The target is an ATP-binding cassette domain-containing protein from Microbacteriaceae.

Target sequence: MSLAPPIATLSAGRIDRAGRSILHDVGLTIPASSLTVVTGANGSGKSTLLLALAGLHPLSNGTLTIADGARRALVLQRSAVTDALPLTVANVVAMGRWFPSRQRDRRRDCLIIAESVSAVGLRGLEKASLSTLSGGQRQRALLAQGLAQRAEILLLDEPAASLDQDGNALLARCIERERARGVAVVLVTHDPVDGLNATQRLHVSAGHVARVA

Starting nanobody binder, numbered sequentially along the chain: EVQLVESGGGLVQPGGSLRLSCAASGVTFGVIIAGWFRQAPGKGREFVATHSNIPGRGRTNYADSVKGRFTISRDNAGNSVYLQMNSLRAEDTAVYYCLFTVPTSPPVLALINYWGQGTQVTVSS

All structures and binding outcomes described here come from computation, not measurement.

## Mutant 1

After mutation of binder proline 55 to alanine, the predicted affinity for the target is higher. In CDR2, proline only grazes target Ala94, while alanine also brushes target Arg104. Binder Ile33, Ile54 and Val108 gain packing against target Leu87, Ala94 and Leu56, respectively, so removing the rigid ring may let the loops settle better. This mutant becomes the reference.

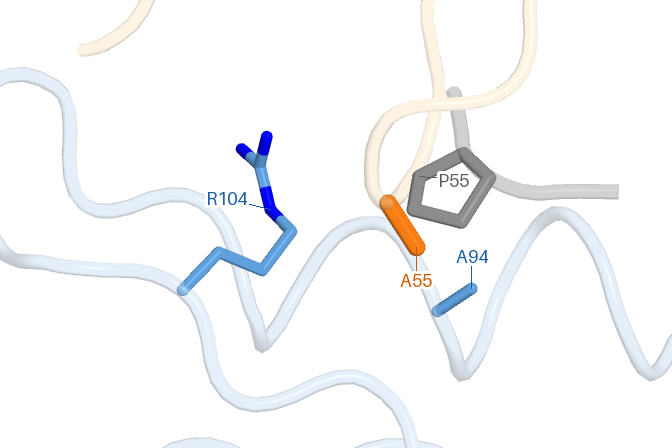
Proline 55 to alanine, with the old side chain in gray, the new one in orange, and target Ala94 and Arg104 in blue. Throughout, dashed lines are the polar contacts of just the one model drawn; only those that persist from model to model count as bonds in the text.

## Mutant 2

With the reference as the baseline, glycine 56 to proline lowers predicted affinity. This CDR2 position trades a faint contact with target Arg104 for one with target Arg106. In CDR3, binder Leu109 loses its backbone hydrogen bonds to target Arg72 and Leu74, suggesting that a stiffer CDR2 disturbs the fit elsewhere. Gly56 is retained.

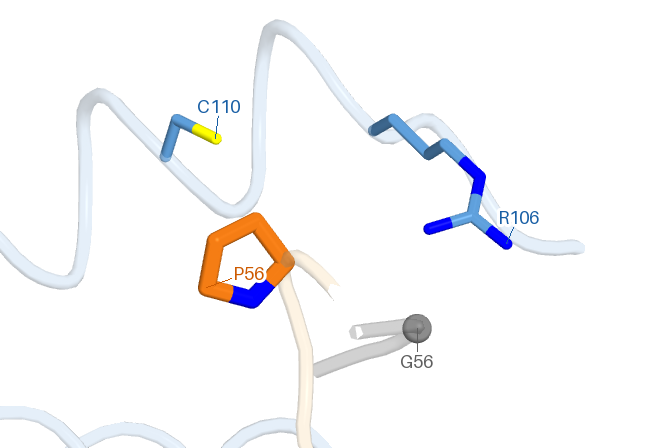
Glycine 56 to proline near target Arg106 and Cys110, with the old binder laid onto the new pose.

## Mutant 3

Owing to threonine 28 to lysine, phenylalanine 29 to tyrosine and isoleucine 54 to valine, the modelled complex weakens greatly. In CDR1, position 28 stays off the target and position 29 still skims target Trp98. In CDR2, valine keeps isoleucine's packing against target Asn91, Ala94 and Met95. These local contacts do not explain the drop, although binder Leu109 and Ala110 lose their hold on target Leu74. The reference stands.

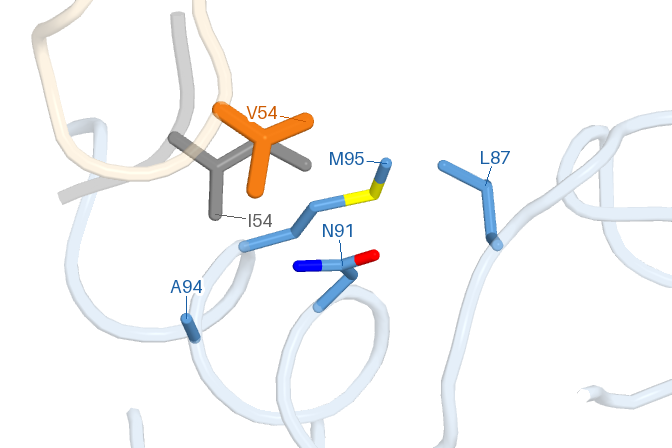
Isoleucine 54 to valine, with target Leu87, Asn91, Ala94 and Met95.

## Mutant 4

Engineered into the reference, the phenylalanine 29 to tryptophan and asparagine 113 to glutamate mutations tighten predicted binding. The larger CDR1 ring turns a glancing contact with target Trp98 into packing against Trp98 and Pro100. In CDR3, asparagine only brushes target Ser79 and Thr82, whereas the longer glutamate hydrogen-bonds to target Ser79 and the backbone of Ala80 and Val81. A carboxylate suits such hydroxyl and amide donors, but either mutation could account for the gain. Both are carried forward.

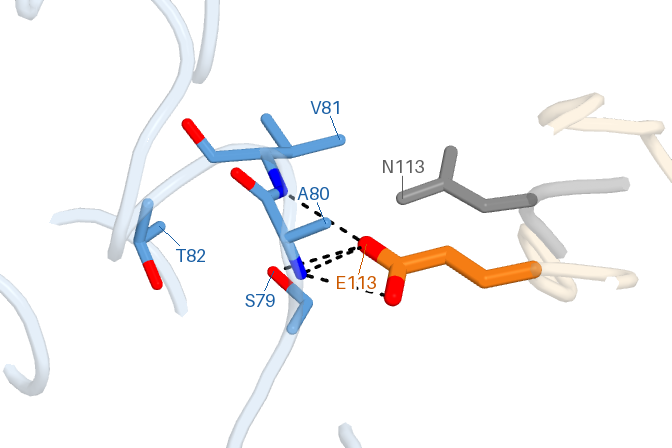
Asparagine 113 to glutamate, with target Ser79, Ala80, Val81 and Thr82.

## Mutant 5

After mutation of proline 106 to lysine and valine 108 to serine, the predicted affinity is much lower. In CDR3, proline rests against target Phe99, but lysine finds no steady partner. Serine lies against target Arg72, giving up valine's packing with target Ala54 and Leu56. Lost nonpolar contact is a plausible cause, and neither mutation is kept.

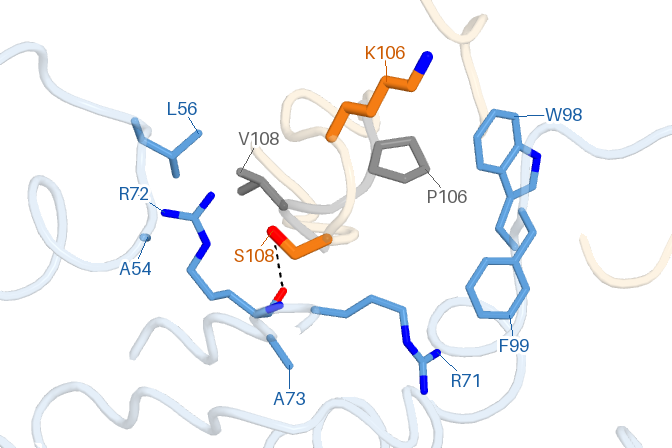
Valine 108 to serine and proline 106 to lysine, with target Ala54, Leu56, Arg72 and Phe99.

## Mutant 6

Relative to the reference, threonine 101 to leucine, leucine 109 to glutamine and alanine 110 to leucine lower predicted affinity. Both new CDR3 leucines extend their packing, Leu101 to target Val81 and Met95, and Leu110 to target Leu56 and Leu76. Gln109, however, packs and hydrogen-bonds at target Trp98, abandoning leucine's backbone bonds to target Arg72 and Leu74 and its packing with Arg71, Ala73, Phe99 and Gln149. That loss may outweigh the gains, and the set is dropped.

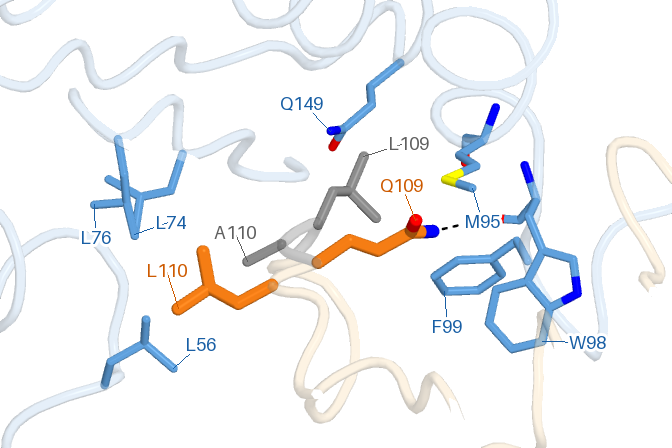
Leucine 109 to glutamine and alanine 110 to leucine, with target Leu56, Leu74, Leu76, Trp98, Phe99 and Gln149.

## Mutant 7

Owing to isoleucine 54 to valine alone, the modelled complex weakens sharply. One carbon shorter, this CDR2 side chain keeps target Ala94 and Met95 but no longer packs against Asn91. Binder Trp29 and Asn61 lose packing with target Trp98 and Pro86, respectively, and binder Arg57 approaches the like-charged target Arg106. Isoleucine's extra reach appears to help seat this reference, and it stays.

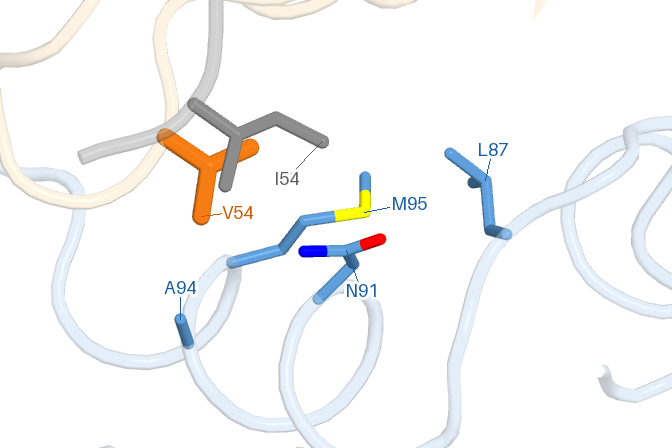
Isoleucine 54 to valine, beside target Leu87, Asn91, Ala94 and Met95.

## Mutant 8

Introduced into the reference, isoleucine 32 to leucine and threonine 104 to phenylalanine greatly loosen predicted binding. Position 32 in CDR1 still lies against target Met95 and Trp98, and position 104 in CDR3 against target Leu56. The backbone of binder Leu109 exchanges a hydrogen bond with target Leu74 for one with Gln149. The contacts leave so large a loss unexplained, and both mutations are discarded.

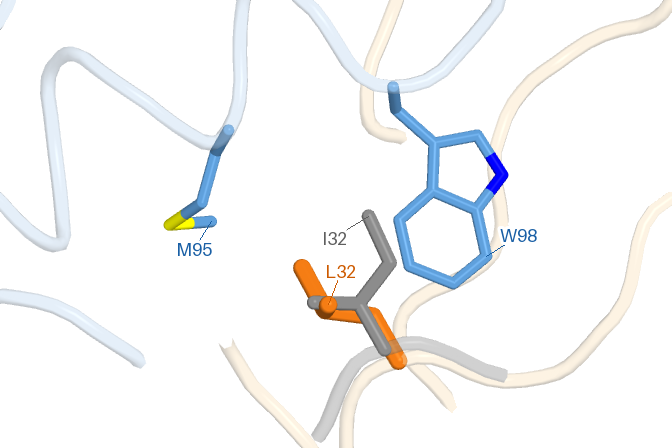
Isoleucine 32 to leucine, with target Met95 and Trp98.

## Mutant 9

After mutation of arginine 59 to histidine and proline 106 to isoleucine, the computed affinity is far lower. Histidine in CDR2 loses arginine's marginal contact with target Asn91. Isoleucine in CDR3 keeps target Phe99 and adds Pro100, but binder Trp29 stops packing against target Trp98 and Pro100, as does binder Ile32 against target Met95. The new CDR3 contact may come at CDR1's expense. The reference is unchanged.

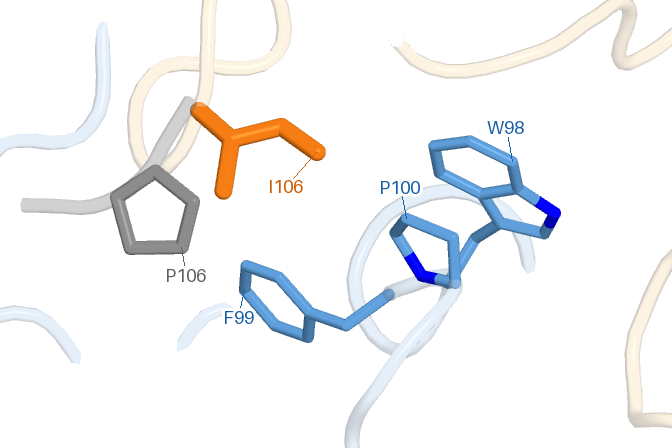
Proline 106 to isoleucine, with target Trp98, Phe99 and Pro100.

## Mutant 10

With the reference as the baseline, tryptophan 29 to phenylalanine, valine 102 to alanine and proline 107 to glycine lower predicted affinity. The smaller CDR1 ring now only grazes target Trp98 and Pro100. In CDR3, position 102 remains off the target, while glycine keeps the backbone bond to target Arg72 but loses proline's packing with Arg71. Binder Glu113 also loses its hydrogen bond to target Ser79. Several small losses may add up, and none of the mutations is kept.

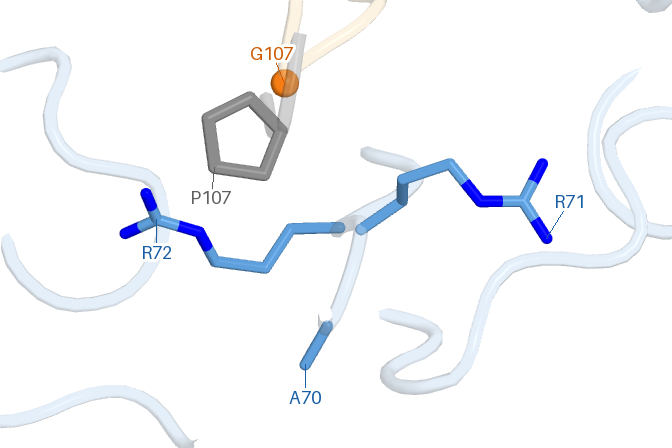
Proline 107 to glycine, with target Ala70, Arg71 and Arg72.

## Mutant 11

Owing to serine 52 to leucine, threonine 101 to valine and proline 107 to arginine, the modelled complex strengthens. In CDR2, serine scarcely reaches target Leu87, whereas leucine packs against Leu87 and Asn91. In CDR3, valine replaces threonine's hydroxyl with a methyl and firms up a light contact with target Val81. Arginine gives up proline's packing with target Arg71 and backbone bond to Arg72, and binder Trp29 loses its packing too. The added nonpolar contact plausibly outweighs these losses, though no mutation is isolated. All three enter the reference.

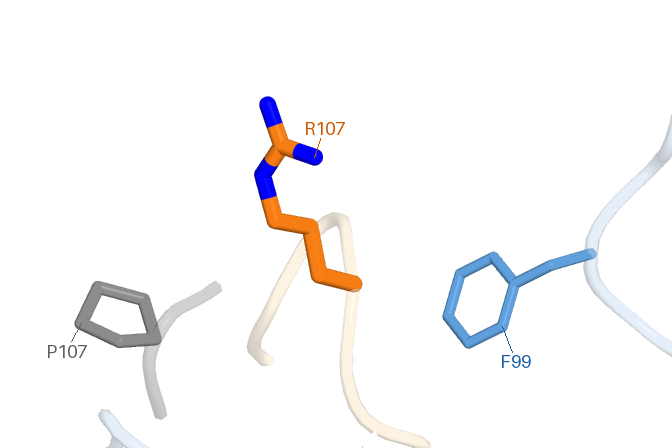
Proline 107 to arginine near target Phe99, with the old binder laid onto the new pose.

## Mutant 12

Engineered into the reference, threonine 50 to valine and proline 106 to leucine markedly loosen predicted binding. Valine in CDR2 packs against target Leu85 and Pro86, where threonine only skims Leu85. Leucine in CDR3 packs against target Pro100, replacing a faint contact with Phe99. However, binder Leu109 loses target Met95 and Gln145, and binder Ala110 loses target Leu56, suggesting a costly rearrangement of CDR3. Neither mutation is retained.

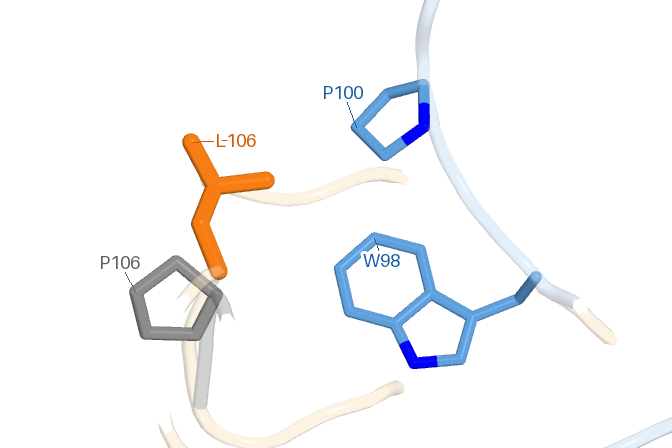
Proline 106 to leucine near target Trp98 and Pro100, with the old binder laid onto the new pose.

## Mutant 13

After mutation of isoleucine 54 to valine in the current reference, the predicted affinity is about the same. As in mutant 7, valine keeps target Ala94 and Met95 and loses Asn91, but here no other contacts change. Binder Leu52, which now also reaches target Asn91, may make the shorter side chain tolerable. The reference keeps Ile54.

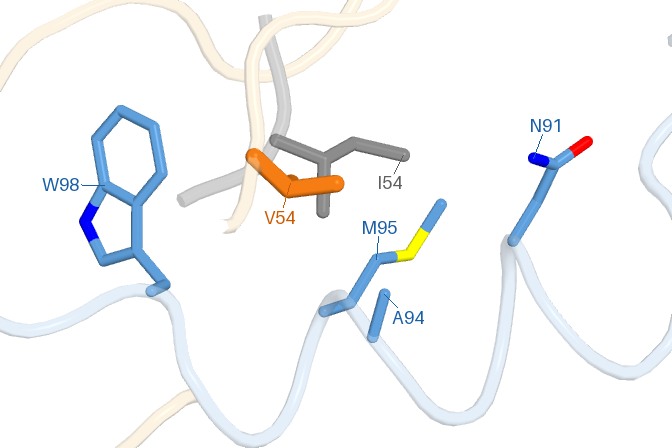
Isoleucine 54 to valine, with target Asn91, Ala94, Met95 and Trp98.

## Mutant 14

Against the reference, asparagine 53 to aspartate, arginine 107 to threonine and leucine 111 to arginine lower predicted affinity substantially. Asp53 in CDR2 draws closer to target Trp98, and Thr107 in CDR3 restores the backbone bond to target Arg72. Arg111 hydrogen-bonds to the backbone of target Met95, where leucine lightly touches Ala80, Val81 and Met95. Binder Ile54 and Leu109 both lose target Met95, so a charge may disrupt this nonpolar patch. The set is dropped.

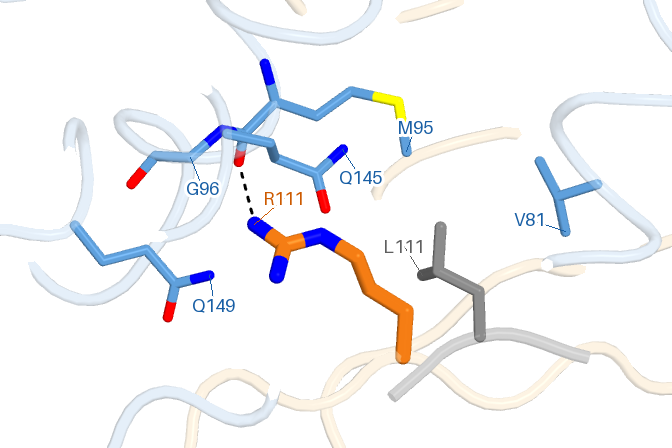
Leucine 111 to arginine, with target Val81, Met95, Gly96, Gln145 and Gln149.

## Mutant 15

Owing to alanine 34 to methionine, glycine 58 to threonine and isoleucine 112 to alanine, the modelled complex strengthens. These positions, in CDR1, CDR2 and CDR3 respectively, make no lasting target contact before or after, and binder Phe47 loses packing with target Leu85. The contacts do not explain the gain, which may reflect altered loop shape or internal packing. All three are carried forward.

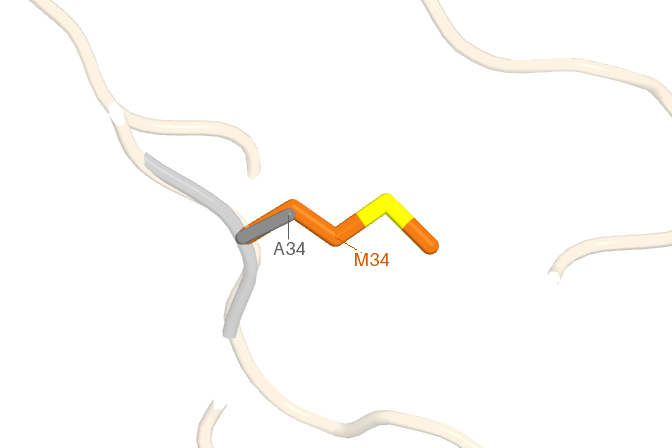
Alanine 34 to methionine, with no target residue close enough to be drawn.

## Mutant 16

Built into the reference, tryptophan 29 to isoleucine, isoleucine 32 to tryptophan and valine 108 to aspartate greatly loosen predicted binding. In CDR1, position 29 loses its light contact with target Trp98, while position 32 keeps Trp98 but loses Met95. In CDR3, aspartate replaces valine's loose contacts with a salt bridge and hydrogen bond to target Arg72. Yet the binder shifts, perhaps to accommodate the bulky Trp32, and its Ile33, Ile54 and Pro103 lose target Leu87, Ala94 and Trp98, respectively. The reference stands.

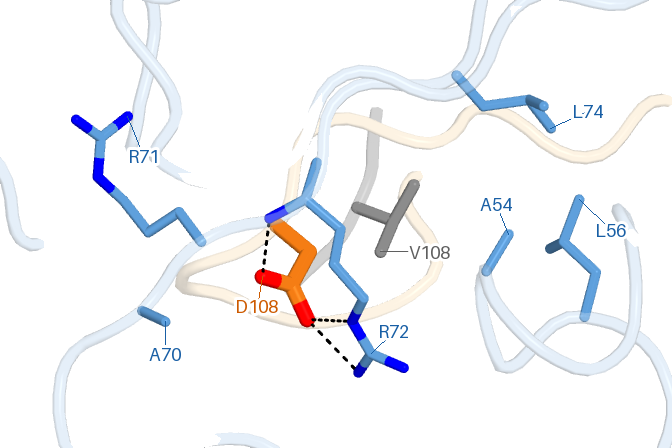
Valine 108 to aspartate, with target Ala54, Leu56, Arg72 and Leu74.

## Final design

Mutant 15 is the best design overall, with far better predicted binding than the start and a confidently modelled interface. Its new residues are Trp29, Met34, Leu52, Ala55, Thr58, Val101, Arg107, Ala112 and Glu113.

Final sequence: EVQLVESGGGLVQPGGSLRLSCAASGVTWGVIIMGWFRQAPGKGREFVATHLNIAGRTRTNYADSVKGRFTISRDNAGNSVYLQMNSLRAEDTAVYYCLFVVPTSPRVLALAEYWGQGTQVTVSS

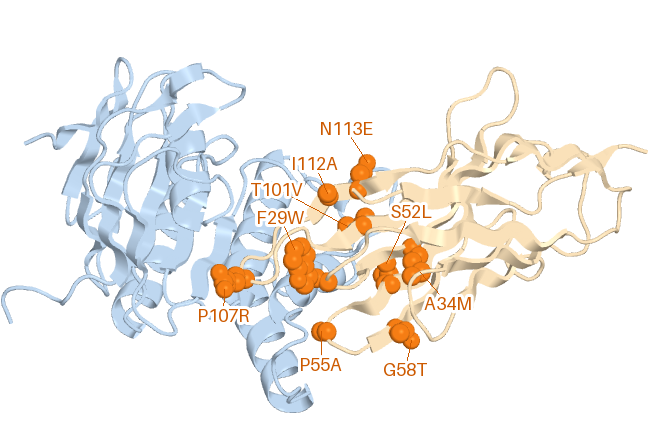
The final complex, with the target in pale blue, the binder in pale orange and side chains that differ from the start as orange spheres.

## What the target favors

The predictions favor a largely nonpolar binder face built from medium-sized aliphatic side chains. Binder Ile32, Ile54, Pro103 and Leu109 cover the helical patch around target Met95 and Trp98, with Leu109 also reaching target Gln145 and Gln149, and binder Ala110 meeting target Leu56. Binder Ile33, Leu52, Leu99 and Val101, with the framework aromatics Phe37 and Phe47, cover the target loop from Val81 to Leu87. Binder Glu113 supplies a hydrogen-bond acceptor for that loop's backbone at Thr82.

In the binder's CDR2, the predictions favor alanine at 55 and glycine at 56 over proline. Isoleucine is the safer choice at 54, since valine is tolerated in only one background. Combined mutations argue more tentatively against replacing binder Pro106, enlarging position 32, or placing polar or charged side chains at 108, 109 or 111. A new contact, even a salt bridge, is generally not favored when it comes with lost packing around target Met95 and Trp98.